# Mutating a nanobody against a Vibrio cyclophilin-like protein

The target was a cyclophilin TM1367-like domain-containing protein from an unclassified Vibrio.

Target sequence: MEVIEVKVGTITLDIQLNESDTASELLSELPIRSRVRRWGDEIYFPTQIDMDVSADAQEIVEVGDVAFWPPDQALCLFFGPTPCSNDGKPQAASAVNVVGKLLGDVTSLARVTDNSQVEVRLKT

Starting nanobody, numbered sequentially rather than by an antibody scheme: QVQLVESGGGLVQAGGSLRLSCAASGFTIIDAQMHWYRQAPGKEREWVAAIKVARDRIHYADSVKGRFTISRDNAKNTVYLQMNSLKPEDTAVYYCNVLLFRDDGGPDKYWGQGTQVTVSS

Modelled complex:
Amino acid sequence: MEVIEVKVGTITLDIQLNESDTASELLSELPIRSRVRRWGDEIYFPTQIDMDVSADAQEIVEVGDVAFWPPDQALCLFFGPTPCSNDGKPQAASAVNVVGKLLGDVTSLARVTDNSQVEVRLKT
Amino acid sequence: QVQLVESGGGLVQAGGSLRLSCAASGFTIIDAQMHWYRQAPGKEREWVAAIKVARDRIHYADSVKGRFTISRDNAKNTVYLQMNSLKPEDTAVYYCNVLLFRDDGGPDKYWGQGTQVTVSS
Repeated sequence: MEVIEVKVGTITLDIQLNESDTASELLSELPIRSRVRRWGDEIYFPTQIDMDVSADAQEIVEVGDVAFWPPDQALCLFFGPTPCSNDGKPQAASAVNVVGKLLGDVTSLARVTDNSQVEVRLKT
Repeated sequence: QVQLVESGGGLVQAGGSLRLSCAASGFTIIDAQMHWYRQAPGKEREWVAAIKVARDRIHYADSVKGRFTISRDNAKNTVYLQMNSLKPEDTAVYYCNVLLFRDDGGPDKYWGQGTQVTVSS
């Protein structure tokens, strides 16, 4: 039940992690510094997290979900529909491991542009 | 210097097959996360398949699952995409991509120039 911090450009949001194995691996890899890509109402960035798809991985997730996408070792922040979405809910390109939820105003992420710097770190 | 060179594209009738190759230099594929992407005219680039060679960890997009097979030949430092039961919807430029991490811990992605696949109905 850890809370960590993500900074993307000028935007700072907290992430409430769940108790999944992937969330534990994410914690062990902090701090993470990367650059985001935009994909509809999702931003994502590659990491060194070395996990495969979990048994409970999902393709359709919820607004505010933070998830790990094994094919690109990416952390994904979902704040709305993606190009794969059919019903207005966020949908990944393939099943993702949900690791937590964004706290605060996720709609602020709509201002994020491609290649913005991102940092994920423990809160002090 | 990292380079990726795709080959094997061409024109094929629906139901046919093609095998794409991605020859890598400047790194060993054994240590890499390798991908195939494709981009049809006027559309965003779409992920197709991935392999993490050291883990034998393979993933496919739903649209190609059961028809496409990603594989490798470590001795030739090459990744392949066997494409069977091709459909007109598979028409695209196919790109090979690698995710590498530099000594400073930052991730870098490198792209090939792509190879054209055209599937006629």

All structures and binding changes here came from computed predictions for each variant, and none was measured.

## 1. A32G and P107I

The first round paired A32G in the binder's CDR1 with P107I in CDR3. A32 had made no lasting contact, while P107 had rested against target S34 and P46. The predicted consequence was strengthened binding, and the double mutant became the working design.

G32 also stayed off the target, and I107 lay against target P46 and T47. Contacts shifted elsewhere: binder R57 reached target M51, for example, while binder K109 lost its salt bridge to target D72. Isoleucine may have fitted this patch better than proline, but glycine may also have altered the backbone, so neither could take the credit alone.

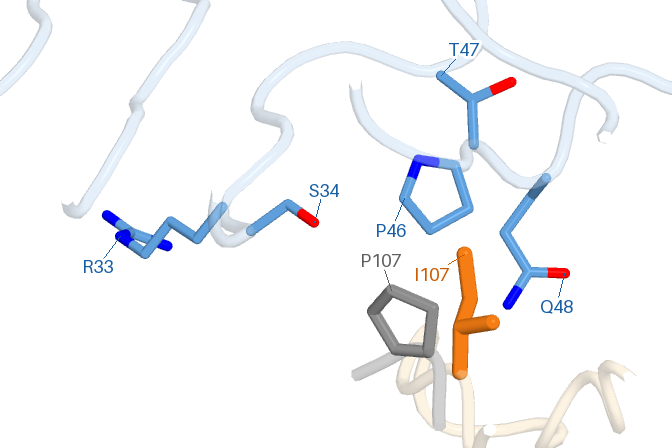
P107I beside target R33, S34, P46, T47 and Q48, with the old side chain in gray, the new one in orange and target residues in blue. Only one of the repeated predictions is pictured each time, with dashes for its possible hydrogen bonds; the text goes by what most predictions agree on, which may be fewer bonds.

## 2. K52E

Binder K52, in CDR2, had formed a salt bridge with target D50 and a hydrogen bond with target Q73. The K52E variant was predicted to bind far less strongly than the working design and was dropped.

It could not be placed reliably on the target, so its contacts were unknown. Reversing the charge probably replaced attraction to D50 with repulsion, besides removing a hydrogen bond donor.

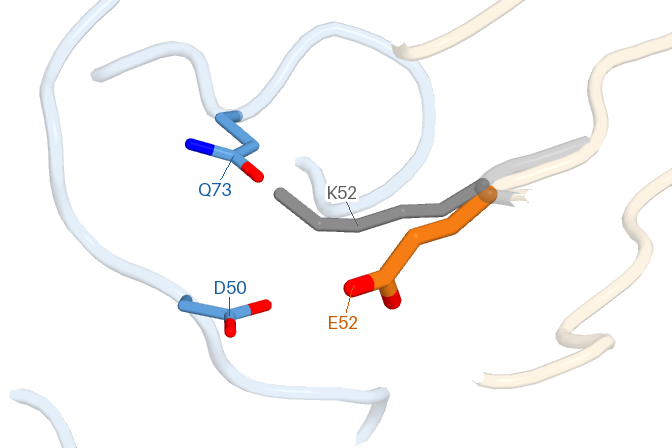
K52E laid onto the earlier design's pose, with target D50 and Q73.

## 3. Q33V

In CDR1, binder Q33 had leaned on target P71 and hydrogen-bonded to its backbone. The modelled outcome of Q33V was a gain in binding, and it joined the working design.

V33 only grazed target P71 and Q73. However, binder H59 now met target P70, binder L99 regained contact with target P46, and the bridge from binder K109 to target D72 returned, although binder W47 left target A93. The smaller side chain may have let its neighbours settle, outweighing the lost hydrogen bond.

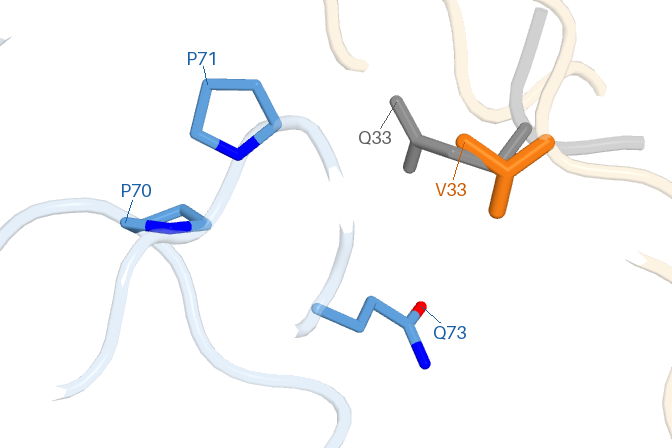
Q33V near target P70, P71 and Q73.

## 4. K52G

K52G removed the CDR2 side chain that had linked the binder to target D50 and Q73. Introduced into the working design, it was a large setback for predicted binding and was not kept.

Again no trustworthy pose emerged. Glycine carries no charge, so repulsion could not explain both results at this position. The likelier common cause was loss of the lysine's salt bridge and hydrogen bond.

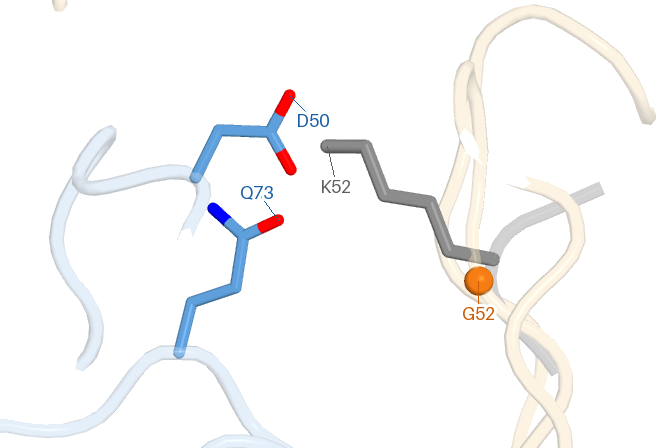
K52G superimposed on the earlier design's pose, next to target D50 and Q73.

## 5. L99Y

Binder L99, early in CDR3, had sat against target P46 and D72. L99Y greatly weakened predicted affinity, so leucine stayed.

Y99 touched both residues and added a hydrogen bond to D72. But that aspartate lost its salt bridge with binder K109 and its packing with binder H35. The bulky ring probably crowded a site where several side chains converged, costing more than its new bond supplied.

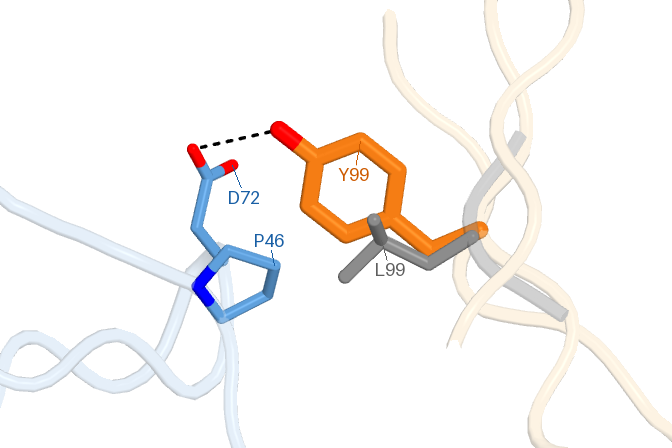
L99Y with target P46 and D72.

## 6. H59N

In CDR2, binder H59 had hydrogen-bonded to target D52 and lain against target P70 and P71. The computed consequence of H59N was much weaker binding, and the working design stood.

N59 kept only the P71 contact, and two CDR3 contacts disappeared as well. Asparagine can form hydrogen bonds, but it apparently lacked the reach and ring surface to engage both the aspartate and the prolines.

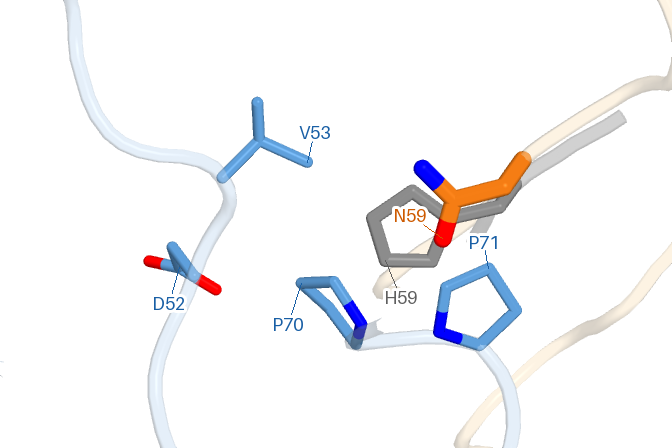
H59N among target D52, V53, P70 and P71.

## 7. R55S and R57I

This round replaced two CDR2 arginines. Both had formed salt bridges with target D50, and R57 had also bridged to and pressed against target D52. The variant was expected to bind far less strongly than the working design and was set aside.

Neither S55 nor I57 held a steady contact, and binder H59 lost its hydrogen bond to D52. New contacts from binder E44 and R45 to target W39, G40 and P83 suggested a shifted pose. Losing positive charge opposite the acidic loop was the likely cause, though the two mutations could not be separated.

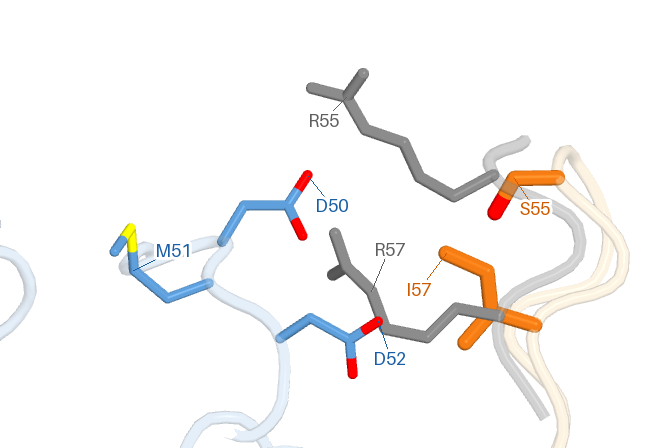
R55S and R57I facing target D50, M51 and D52.

## 8. G105S

Binder G105, in CDR3, had hydrogen-bonded to target Q48 through its backbone. The predicted outcome of G105S was no real change in binding, and glycine was retained.

S105 made the same bond. Because the main chain supplied it, a small added side chain presumably mattered little.

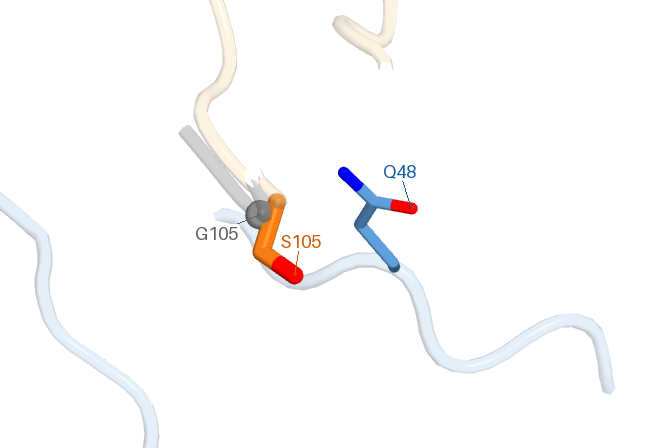
G105S beside target Q48.

## 9. G106Y and I107L

Further along CDR3, the backbone of G106 had hydrogen-bonded to target Q48, and I107 had touched target P46, T47 and Q48. Introduced together, G106Y and I107L were a setback for modelled binding, and neither was carried forward.

Y106 bonded to target R33 instead, L107 kept only P46 and T47, and binder R102 lost its backbone bond to Q48. A looser hold on Q48 was a plausible explanation, but either mutation could have been responsible.

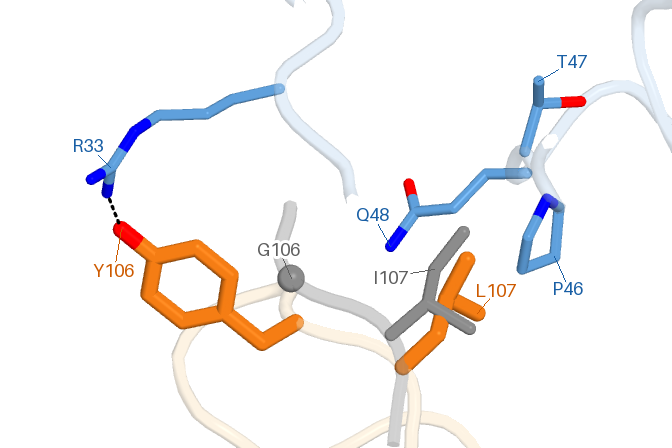
G106Y and I107L with target R33, P46, T47 and Q48.

## 10. F101Q

The ring of binder F101, in CDR3, had rested on target Q48 and Q73. F101Q sharply weakened predicted affinity and was discarded.

Q101 touched only Q48, and binder G106 lost its backbone bond to that residue. Although polar, glutamines offer flat amides and methylene groups for packing. A rigid ring probably covered the target's pair and braced CDR3 better than a flexible chain could.

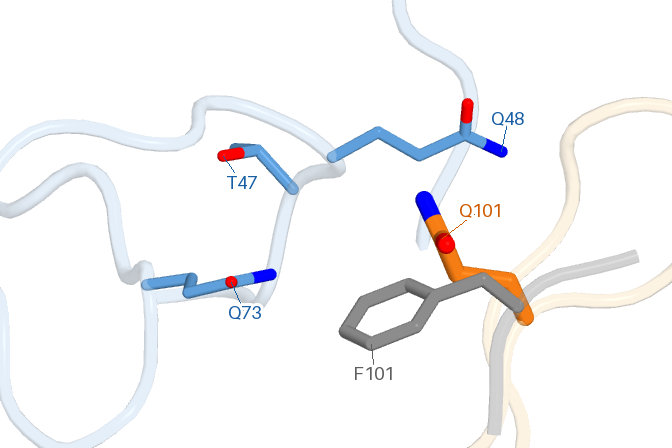
F101Q near target T47, Q48 and Q73.

## 11. K109R

Binder K109, late in CDR3, had formed a salt bridge with target D72. The predicted consequence of K109R was strengthened binding, and it entered the working design.

R109 made the same bridge, and nothing else changed, so the contacts did not explain the gain. Arginine's broad guanidinium group may have met the carboxylate with better geometry.

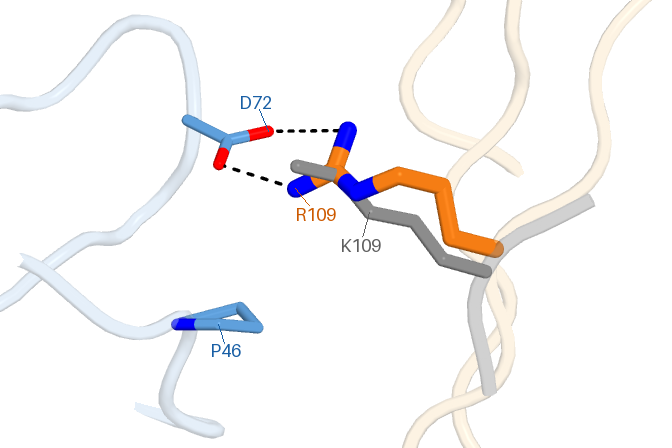
K109R with target P46 and D72.

## 12. R57M and F101V

Binder R57 in CDR2 had bridged to target D50 and D52 while lying along M51 and D52, and F101 in CDR3 had covered target Q48 and Q73. The double mutant was predicted to bind less strongly than the working design and was not adopted.

M57 touched only D52, without a salt bridge, and V101 touched only Q48. The backbone bonds from binder R102 and G105 to Q48 also went. Lost charge and lost ring surface could each have contributed.

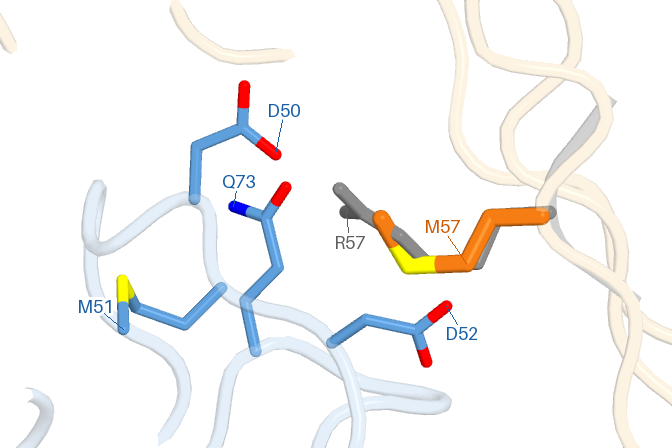
R57M near target D50, M51, D52 and Q73.

## 13. I107F

In the working design, CDR3 residue I107 had contacted target P46 and T47. The computed outcome of I107F was essentially unchanged binding, so isoleucine remained.

F107 additionally reached target Q48, but binder R102 and G105 lost their bonds to that residue, and binder H35 lost its bond to the backbone of target P71. Extra packing and lost hydrogen bonds may have roughly cancelled.

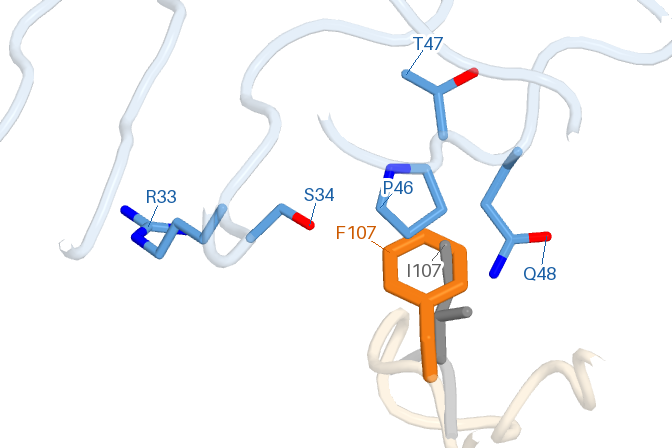
I107F beside target R33, S34, P46, T47 and Q48.

## 14. R57Y

This round changed only binder R57, the CDR2 partner of target D50, M51 and D52. Introduced alone, R57Y was a setback for predicted binding, and arginine was kept.

Y57 preserved the packing against M51 and D52 but formed neither salt bridge, which suggested that the charge itself mattered. Binder R109 also came close to the like-charged target R37, and binder H35 lost its packing with target D72, possibly adding to the cost.

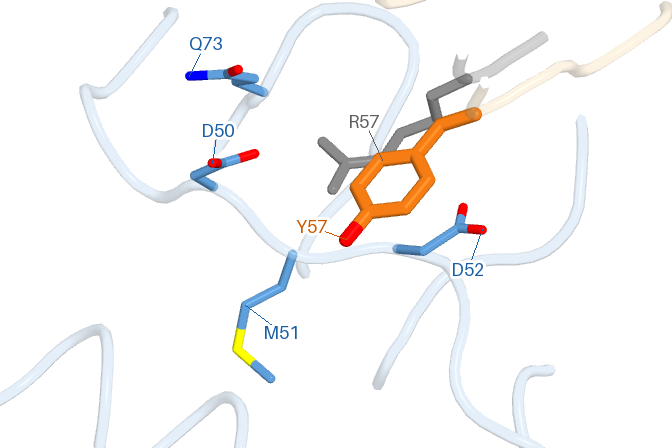
R57Y facing target D50, M51, D52 and Q73.

## 15. F101Y

F101Y added a hydroxyl to the CDR3 ring that had lain on target Q48 and Q73. It weakened predicted affinity and was left out.

Y101 still rested on Q48 but exchanged packing against Q73 for a hydrogen bond. Binder G106 lost its bond to Q48, and binder R109 again neared target R37. Accommodating the hydroxyl may have displaced the loop.

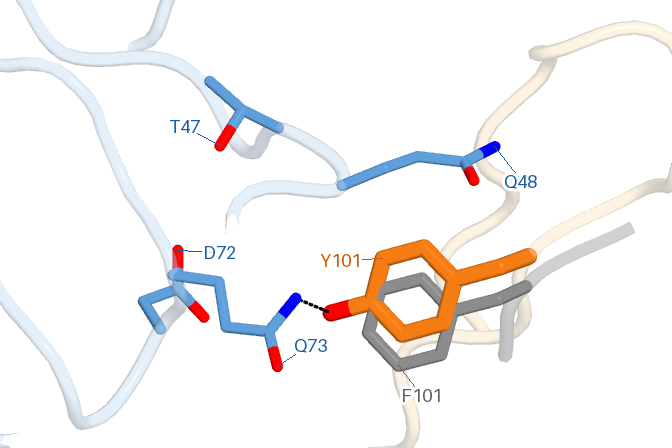
F101Y among target T47, Q48, D72 and Q73.

## The final design and what this target wants

The best design carried A32G, Q33V, P107I and K109R. It had a confidently modelled interface and was predicted to bind far better than the starting nanobody.

Final sequence: QVQLVESGGGLVQAGGSLRLSCAASGFTIIDGVMHWYRQAPGKEREWVAAIKVARDRIHYADSVKGRFTISRDNAKNTVYLQMNSLKPEDTAVYYCNVLLFRDDGGIDRYWGQGTQVTVSS

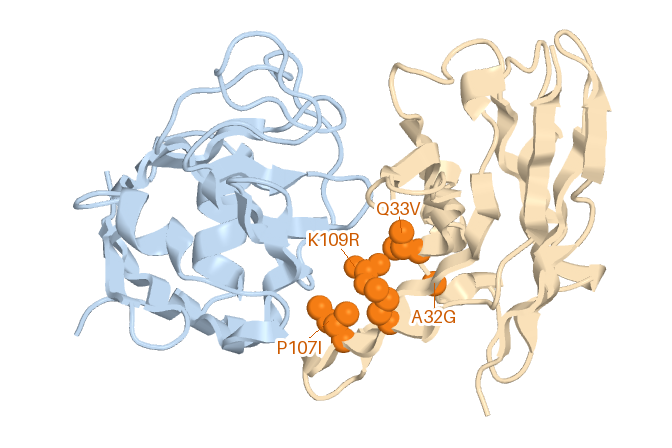
The final complex, with the target in pale blue, the binder in pale orange and the side chains that differ from the start as orange spheres.

The predictions favored a positively charged CDR2 opposite target D50 and D52, with lysine at binder position 52, arginine at 57, and histidine at 59 spanning target D52 and P71. Binder R55 also bridged to D50, but was never changed alone.

Around target P71 and D72, they favored a compact valine at binder position 33, leucine over tyrosine at 99, and arginine over lysine at 109. Binder H35, W47 and A50 also contacted this region but went untested.

Along target P46 to Q48, they favored phenylalanine at binder position 101, which also reached target Q73, and a hydrophobic residue at 107, where isoleucine and phenylalanine did about equally well. The backbones of binder R102, G105 and G106 held Q48, and serine was tolerated at 105.

The predictions disfavored removing or reversing the CDR2 charges, and making position 101 smaller or more polar. They also argued against valuing a new hydrogen bond in isolation: tyrosines at 99 and 101 each made one, yet both variants lost neighbouring contacts and were predicted to bind less well.